Editing a minibinder against a bacterial DUF4178 domain-containing protein

The target was a bacterial DUF4178 domain-containing protein: MTAFMQSYQSFTKKELVAIVHSIPLGRESGGMMMELKLVKNGRIESAQEFMIKGDQWSIEGDILKWKDWLNFLGLHTMYNLSRVRGRYVDTQEEIQNTPTVYSLVDKEKDPVWRWLHKYGHKLPFITAVYGNTVFTYPSEEKTYEIYVTTSGFMLQVEEK

The starting minibinder was: MKELDELLSDDEVFEYLEAYGFGPENDPREIVEVIRILAEKSKNPAMAKFLRLVADQIEKKLQ

Here is the predicted structure of the unmutated complex.
């Protein structure tokens, strides 16, 4: 009974993986300055600044969703953050503008993720391997937290 | 007959895993043992690396 309750609590757990603070730049500069802090094991592992053209910032990554019985066992959602992008709300602007894209790819893990996208569905451990994106507007006053859950990435405003 | 190919292809690893039929009814320690053997015998480094990761994750939860 205790082991089941502990596994259930682990299954509903979320993990902080990134913190984003971004400042809109003026119309002449175009876009925003974005500070991205990557978090691992509750600690800031790196901090980078990106100049991003667009209305919104976005962060793309990969998600491996375990079979439910492994989630109940308490396996943490496996994920990767792969790209920072600029995003235009108006589709015509998106088509007409050169995209801003920065790589976050971990070279040691990239071959495994590429293999998982192609063949992971054949493994009995995996429900799905898929791409996932979070995005929103820059805001000088708000800091955003990105969590990973069993359902993928989740974006929240940092509480004070 | 398979002197140089004692290592398993991805398809052979998939076949072994399917035959075992891993699920919630299995003993997790037995699952870890089988997965570690398959990782050791896997020809593909990406498969081997992933299988070791799965085994490590399950074993950690058995503590």
């Amino acid at each position: 009974m205790t082991a089941f309750m502990q596994s259930y609590q682990s299954f509903t757990k979320k993990e902080l993986v990134a913190i984003v603070h971004s400042i809109p730049l003026g119309r002449e500069s175009g876009g925003m300055m974005m500070e991205l802090k990557l978090v691992k094991n509750g600690r800031i592992e790196s901090a980078q600044e990106f100049m991003i053209k667009g209305d919104q910032w976005s962060i793309e990554g990969d998600i491996l969703k375990w079979k439910d019985w492994l989630n109940f066992l308490g396996l943490h959602t496996m994920y990767n953050l792969s790209r920072v992008r600029g995003r235009y709300v108006d589709t015509q602007e998106e088509i007409q503008n050169t995209p801003t894209v920065y790589s976050l790819v971990d070279k040691e893990k990239d071959p495994v993720w590429r293999w998982l996208h192609k063949y992971g569905h054949k493994l009995p451990f995996i429900t799905a391997v898929y791409g996932n994106t979070v995005f929103t507007y820059p805001s000088e006053e708000k800091t955003y937290e990105i969590y990973v859950t069993t359902s993928g990435f989740m974006l929240q405003v940092e509480e004070k | 007959m398979k002197e140089l190919d004692e290592l398993l292809s991805d398809d052979e690893v998939f076949e072994y895993l399917e035959a075992y039929g891993f699920g919630p009814e299995n003993d997790p320690r037995e699952i870890v043992e089988v997965i570690r053997i398959l990782a050791e015998k896997s020809k593909n480094p990406a498969m081997a690396k992933f299988l070791r990761l799965v085994a490590d994750q399950i074993e950690k939860k058995l503590q």

Every structure and binding outcome here was predicted by computation, and none was measured.

The first mutant combined F14->L, A46->P and Q57->G. On the target, F14 had touched W115, K122 and L123, A46 had met V112 and W115, and Q57 had rested on L75. The result was expected to be a weaker binder, so the starting design remained the parent, the best design so far. Both L14 and P46 lacked contact with target W115, and G57 only grazed target L75. Lost nonpolar contact may have been the cost, though no single edit could be blamed.

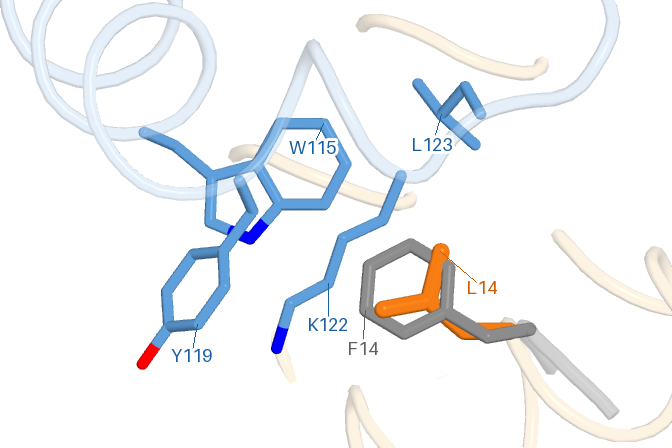
F14->L beside target W115, Y119, K122 and L123, with the old side chain gray, the new one orange and target residues blue. Here and below, any dashes link polar atoms that lie close in one sampled model; a bond that most other predictions lack is treated as absent in the text.

M47->F replaced a third-helix methionine that lay against target W115. This mutant was expected to bind more weakly than the parent. The ring kept that contact and reached target L123, but binder A46 lost target W115 and binder L53 lost target M78. A rigid ring may have crowded a spot that suited flexible methionine.

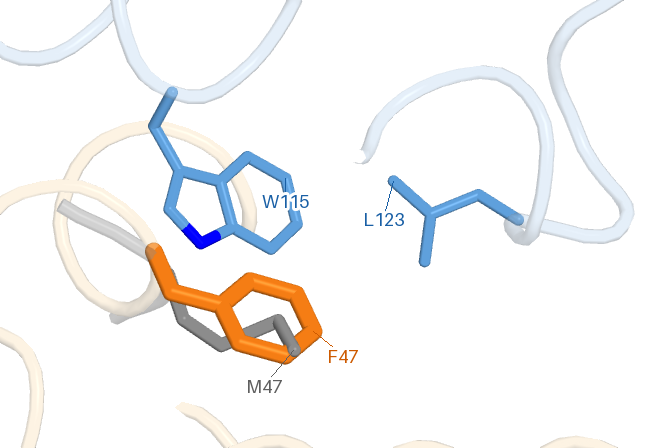
M47->F with target W115 and L123.

F14->V shrank the first-helix residue that touched target W115, K122 and L123. A weaker binder was predicted. Valine reached only K122 of that group, suggesting that the position needed a larger side chain to span the patch.

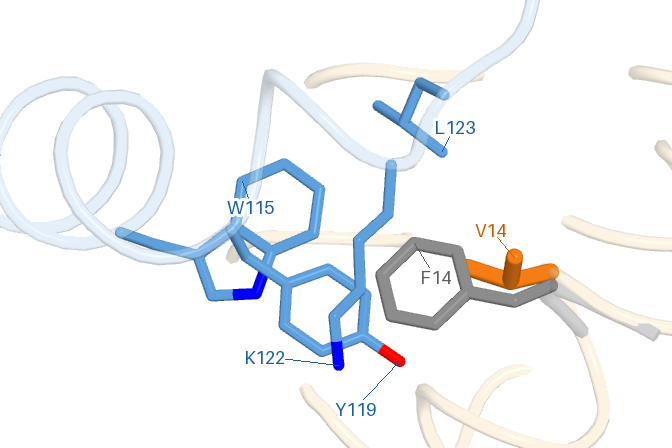
F14->V with target W115, Y119, K122 and L123.

V54->T changed a third-helix valine nestled against target W66 and F125. The mutant was expected to be a stronger binder and became the parent. Threonine, similar in shape but with a hydroxyl replacing a methyl, kept both aromatic neighbors, while binder L53 lost target M78. These contacts did not explain the gain.

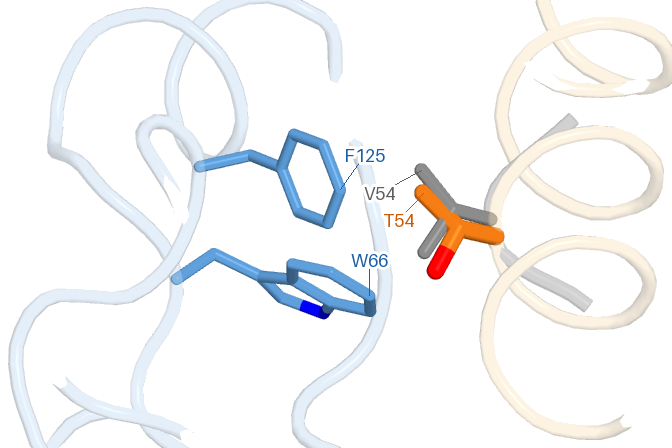
V54->T with target W66 and F125.

Next came D10->F, P24->L and K61->V. D10 had hydrogen-bonded to target W115, the loop residue P24 had touched target W69, and K61 had hydrogen-bonded to the backbone of target G74. Together the edits were expected to make a weaker binder. Each new side chain found nonpolar contacts, but both hydrogen bonds vanished, and binder F14, I35 and A46 lost target W115, F125 and V112, respectively. The added hydrophobic surface apparently could not repay those losses.

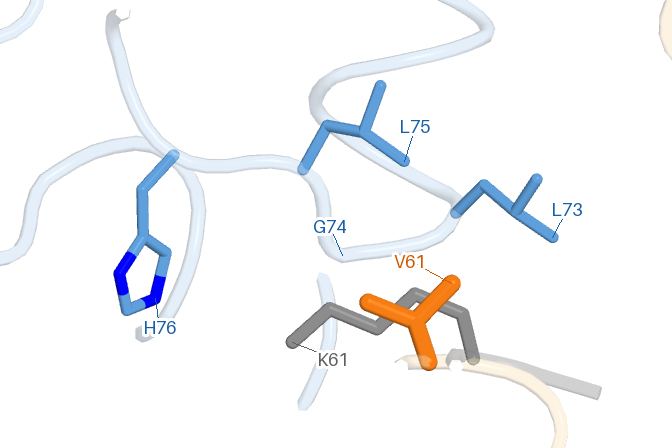
K61->V with target L73, G74, L75 and H76.

L51->A trimmed a third-helix leucine that only brushed target F125. Predicted binding weakened. Alanine had no consistent target contact, and binder L17 lost its hold on target F125. The leucine may have mattered mainly by bracing the binder's helices.

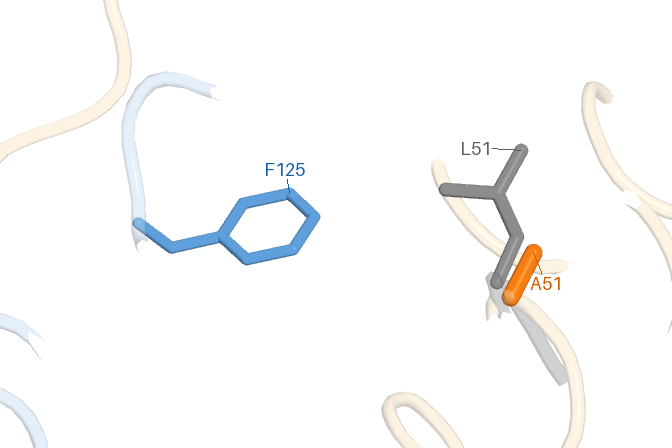
L51->A with target F125.

Q57->L replaced the third-helix glutamine resting on target L75. This was expected to give a stronger binder, and the edit was carried forward. Leucine touched target W66 as well as L75, and binder L53 regained target M78. A nonpolar side chain probably suited this greasy patch better than an amide did.

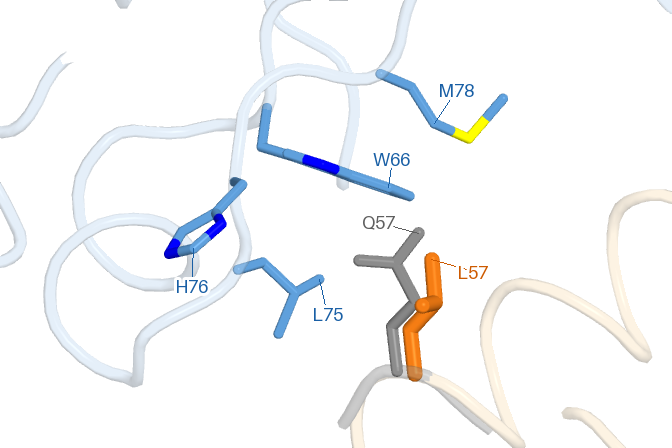
Q57->L with target W66, L75, H76 and M78.

G23->F and P24->F altered the binder's first loop, alongside K61->S. G23 had skimmed target W69, P24 had leaned on it, and K61 had bonded to the backbone of target G74. The mutant was expected to be a far weaker binder. F24 spread across target W69, P124 and F125, but binder F22 lost target P124, F23 found no lasting partner, and S61 lacked the hydrogen bond. Replacing both glycine and proline may have reshaped the loop, though the effects could not be separated.

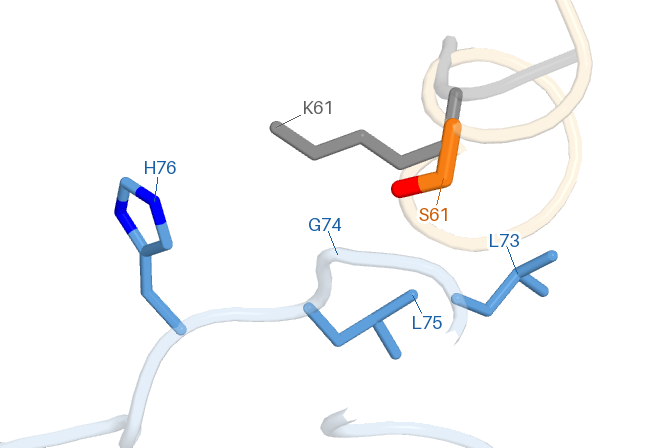
K61->S with target L73, G74, L75 and H76.

K61->A, on its own, removed the lysine that bonded to target G74 from the end of the third helix. Expected binding stayed about the same, and the parent was kept. Alanine sat against target L73 and G74 without the hydrogen bond, which suggested that the bond was dispensable.

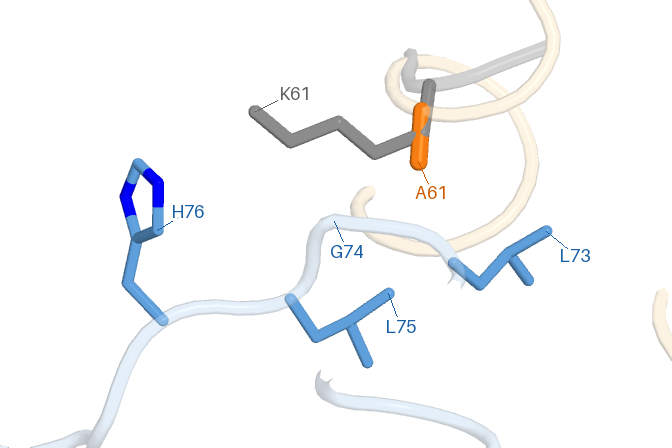
K61->A with target L73, G74, L75 and H76.

N44->D put a negative charge on a loop residue at the fringe of target W115. The mutant was expected to bind about as well as the parent and was not adopted. Aspartate stayed just as peripheral, probably too loosely engaged to matter.

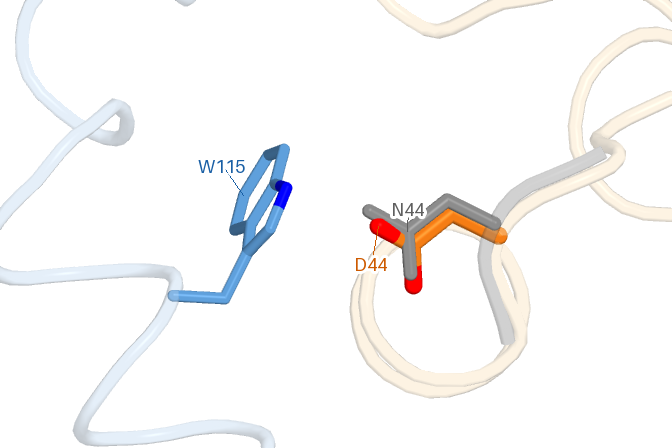
N44->D with target W115.

Another mutant joined D10->L, A46->G and K61->Q. D10 and K61 had hydrogen-bonded to target W115 and G74, respectively, while A46 had touched target V112 and W115. The prediction was a far weaker binder. It could not be placed reliably on the target, so its contacts were unknown. Losing the aspartate's bond or loosening the third helix with glycine were possible causes.

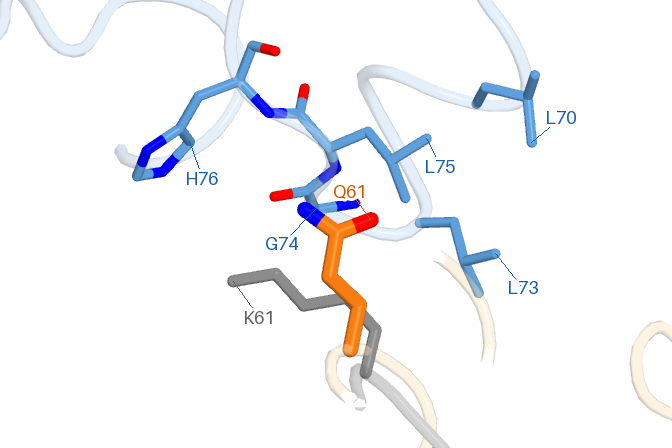
K61->Q, laid onto the parent's pose, with target L70, L73, G74, L75 and H76.

K61->R exchanged the lysine bonded to target G74 for another positive residue. Predicted binding was essentially unchanged, and lysine stayed. Arginine met target L73 and G74 without the backbone bond, again implying that the bond contributed little.

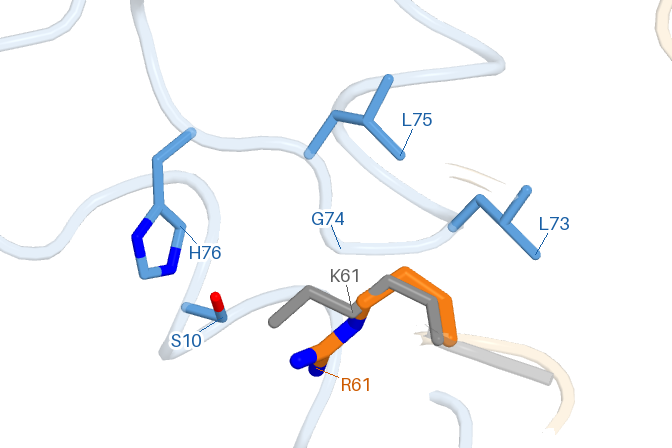
K61->R with target S10, L73, G74, L75 and H76.

F22->V, A46->V and K49->Y came together. In the loop, F22 had touched target P124. In the third helix, A46 had met target V112 and W115, and K49 had touched target V112 while bonding to the backbone of target E108. The combination was expected to be a stronger binder and became the parent. V22 added target W69, V46 kept alanine's partners, Y49 stayed on target V112 without the bond, and binder L62 picked up target L73. Fuller coverage of nonpolar surface was a plausible reason, but no edit could be credited alone.

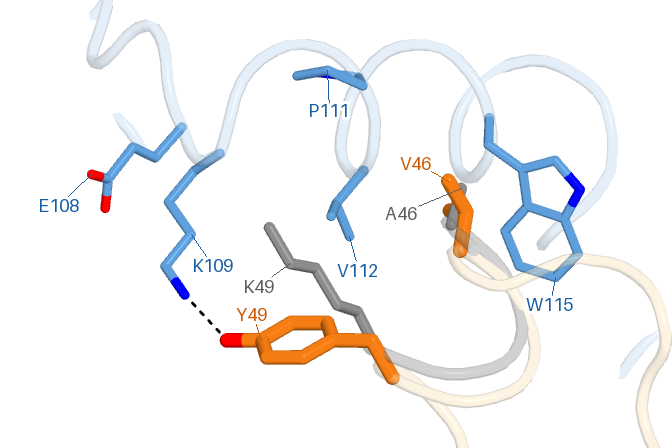
A46->V and K49->Y with target E108, K109, P111, V112 and W115.

F14->L, L51->V and L57->I followed. F14 had spanned target W115, Y119, K122 and L123, L51 had grazed target L123 and F125, and L57 had touched target W66 and L75. A far weaker binder was expected. I57 kept its partners, but L14 lost target W115 and Y119, V51 had no stable contact, and binder V22, L53 and L62 each lost contact elsewhere. This fitted the earlier costs of shrinking positions 14 and 51, without isolating either.

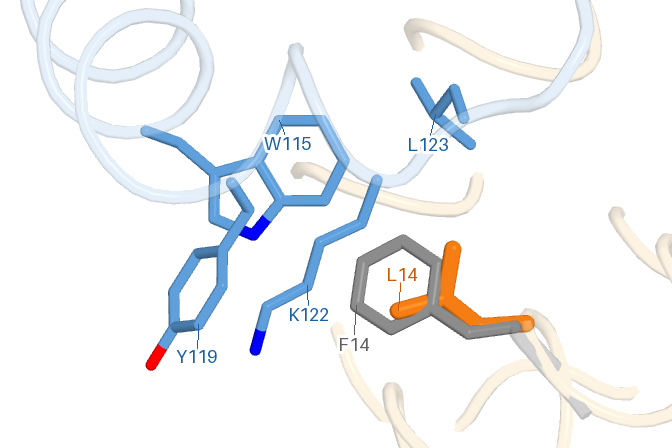
F14->L with target W115, Y119, K122 and L123.

L51->K introduced a charge where leucine had lightly touched target L123 and F125. This mutant was expected to bind far more weakly, and no reliable bound arrangement emerged. As with alanine, the likely problem was the loss of a bulky hydrophobic support, perhaps compounded here by burying a charge.

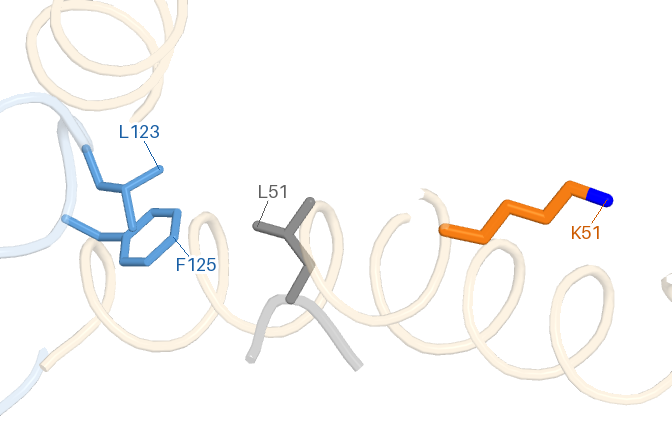
L51->K, laid onto the parent's pose, with target L123 and F125.

K61->R was tried on the newer parent, whose lysine touched target L73 and bonded to target G74. It was expected to be a comparable binder and was set aside. Arginine bonded to the backbone of target L73 instead, apparently an even trade.

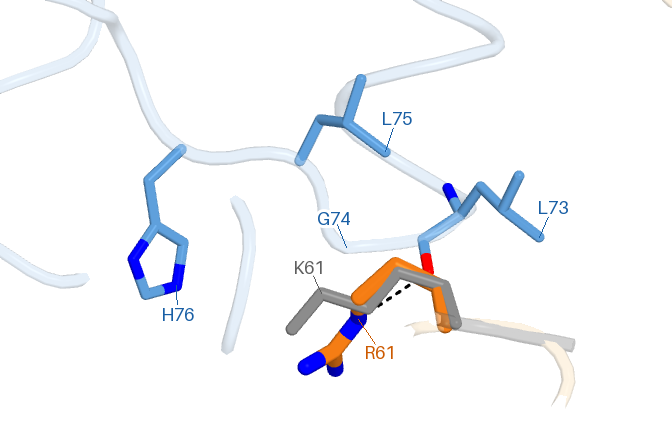
K61->R with target L73, G74, L75 and H76.

N44->H placed a ring at the loop position skirting target W115. Expected binding hardly moved, and the parent stood. Histidine also only brushed the tryptophan, while binder D10 stopped nestling against it, seemingly at little cost.

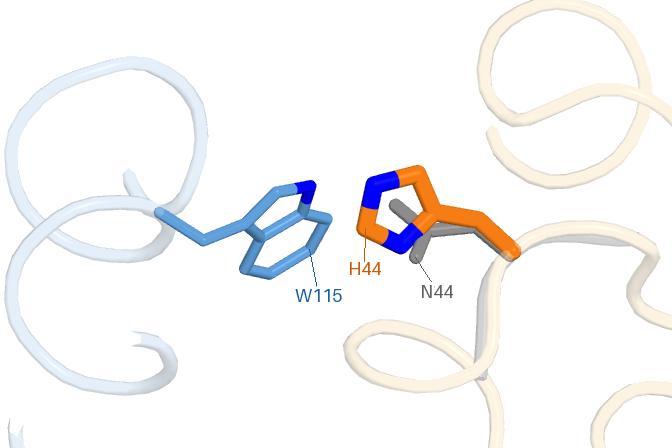
N44->H with target W115.

N44->D was also repeated on this parent, where asparagine still made only glancing contact with target W115. The mutant was expected to be neither stronger nor weaker, and was not kept. Aspartate now hydrogen-bonded to the tryptophan while binder D10 lost its close fit against the ring, so the changes may have offset each other.

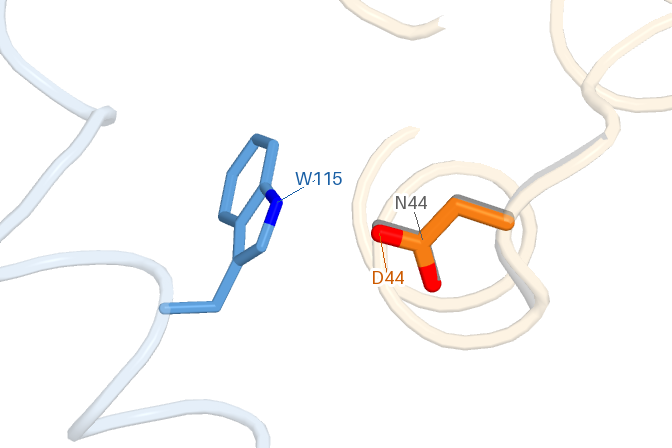
N44->D with target W115.

The best design overall carried V54->T, Q57->L, F22->V, A46->V and K49->Y. It had a confidently predicted interface and was expected to be a far stronger binder than the start: MKELDELLSDDEVFEYLEAYGVGPENDPREIVEVIRILAEKSKNPVMAYFLRLTADLIEKKLQ

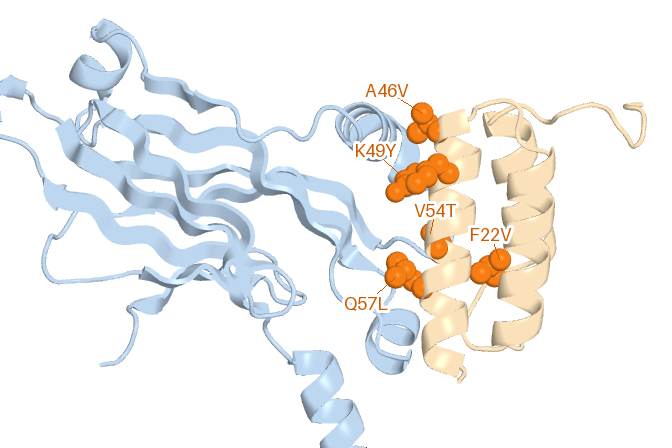
The final complex, with the target pale blue, the binder pale orange and the side chains that differ from the start as orange spheres.

The predictions favored a broad, mostly hydrophobic face built around the binder's third helix. At its center, F50, which was never edited, lay among target L64, W66, M78, L116, L123, F125 and I126. Beside target W66, threonine was preferred to valine at binder position 54, and leucine to glutamine at 57. Binder V46 and Y49 near target V112 were favored as a set with V22 near target W69 and P124. Around target W115, the preferred arrangement was a large aromatic at binder position 14 and flexible methionine at 47, with binder D10 supplying a hydrogen bond whose value was never tested alone.

Binder positions 44 and 61 tolerated every single edit tried, with no predicted gain. The predictions argued against shrinking binder F14, putting phenylalanine at 47, and combinations that placed glycine or proline in the third helix or bulky residues at 23 and 24. They also favored keeping leucine at binder position 51 over a small or charged residue, even though it scarcely reached the target.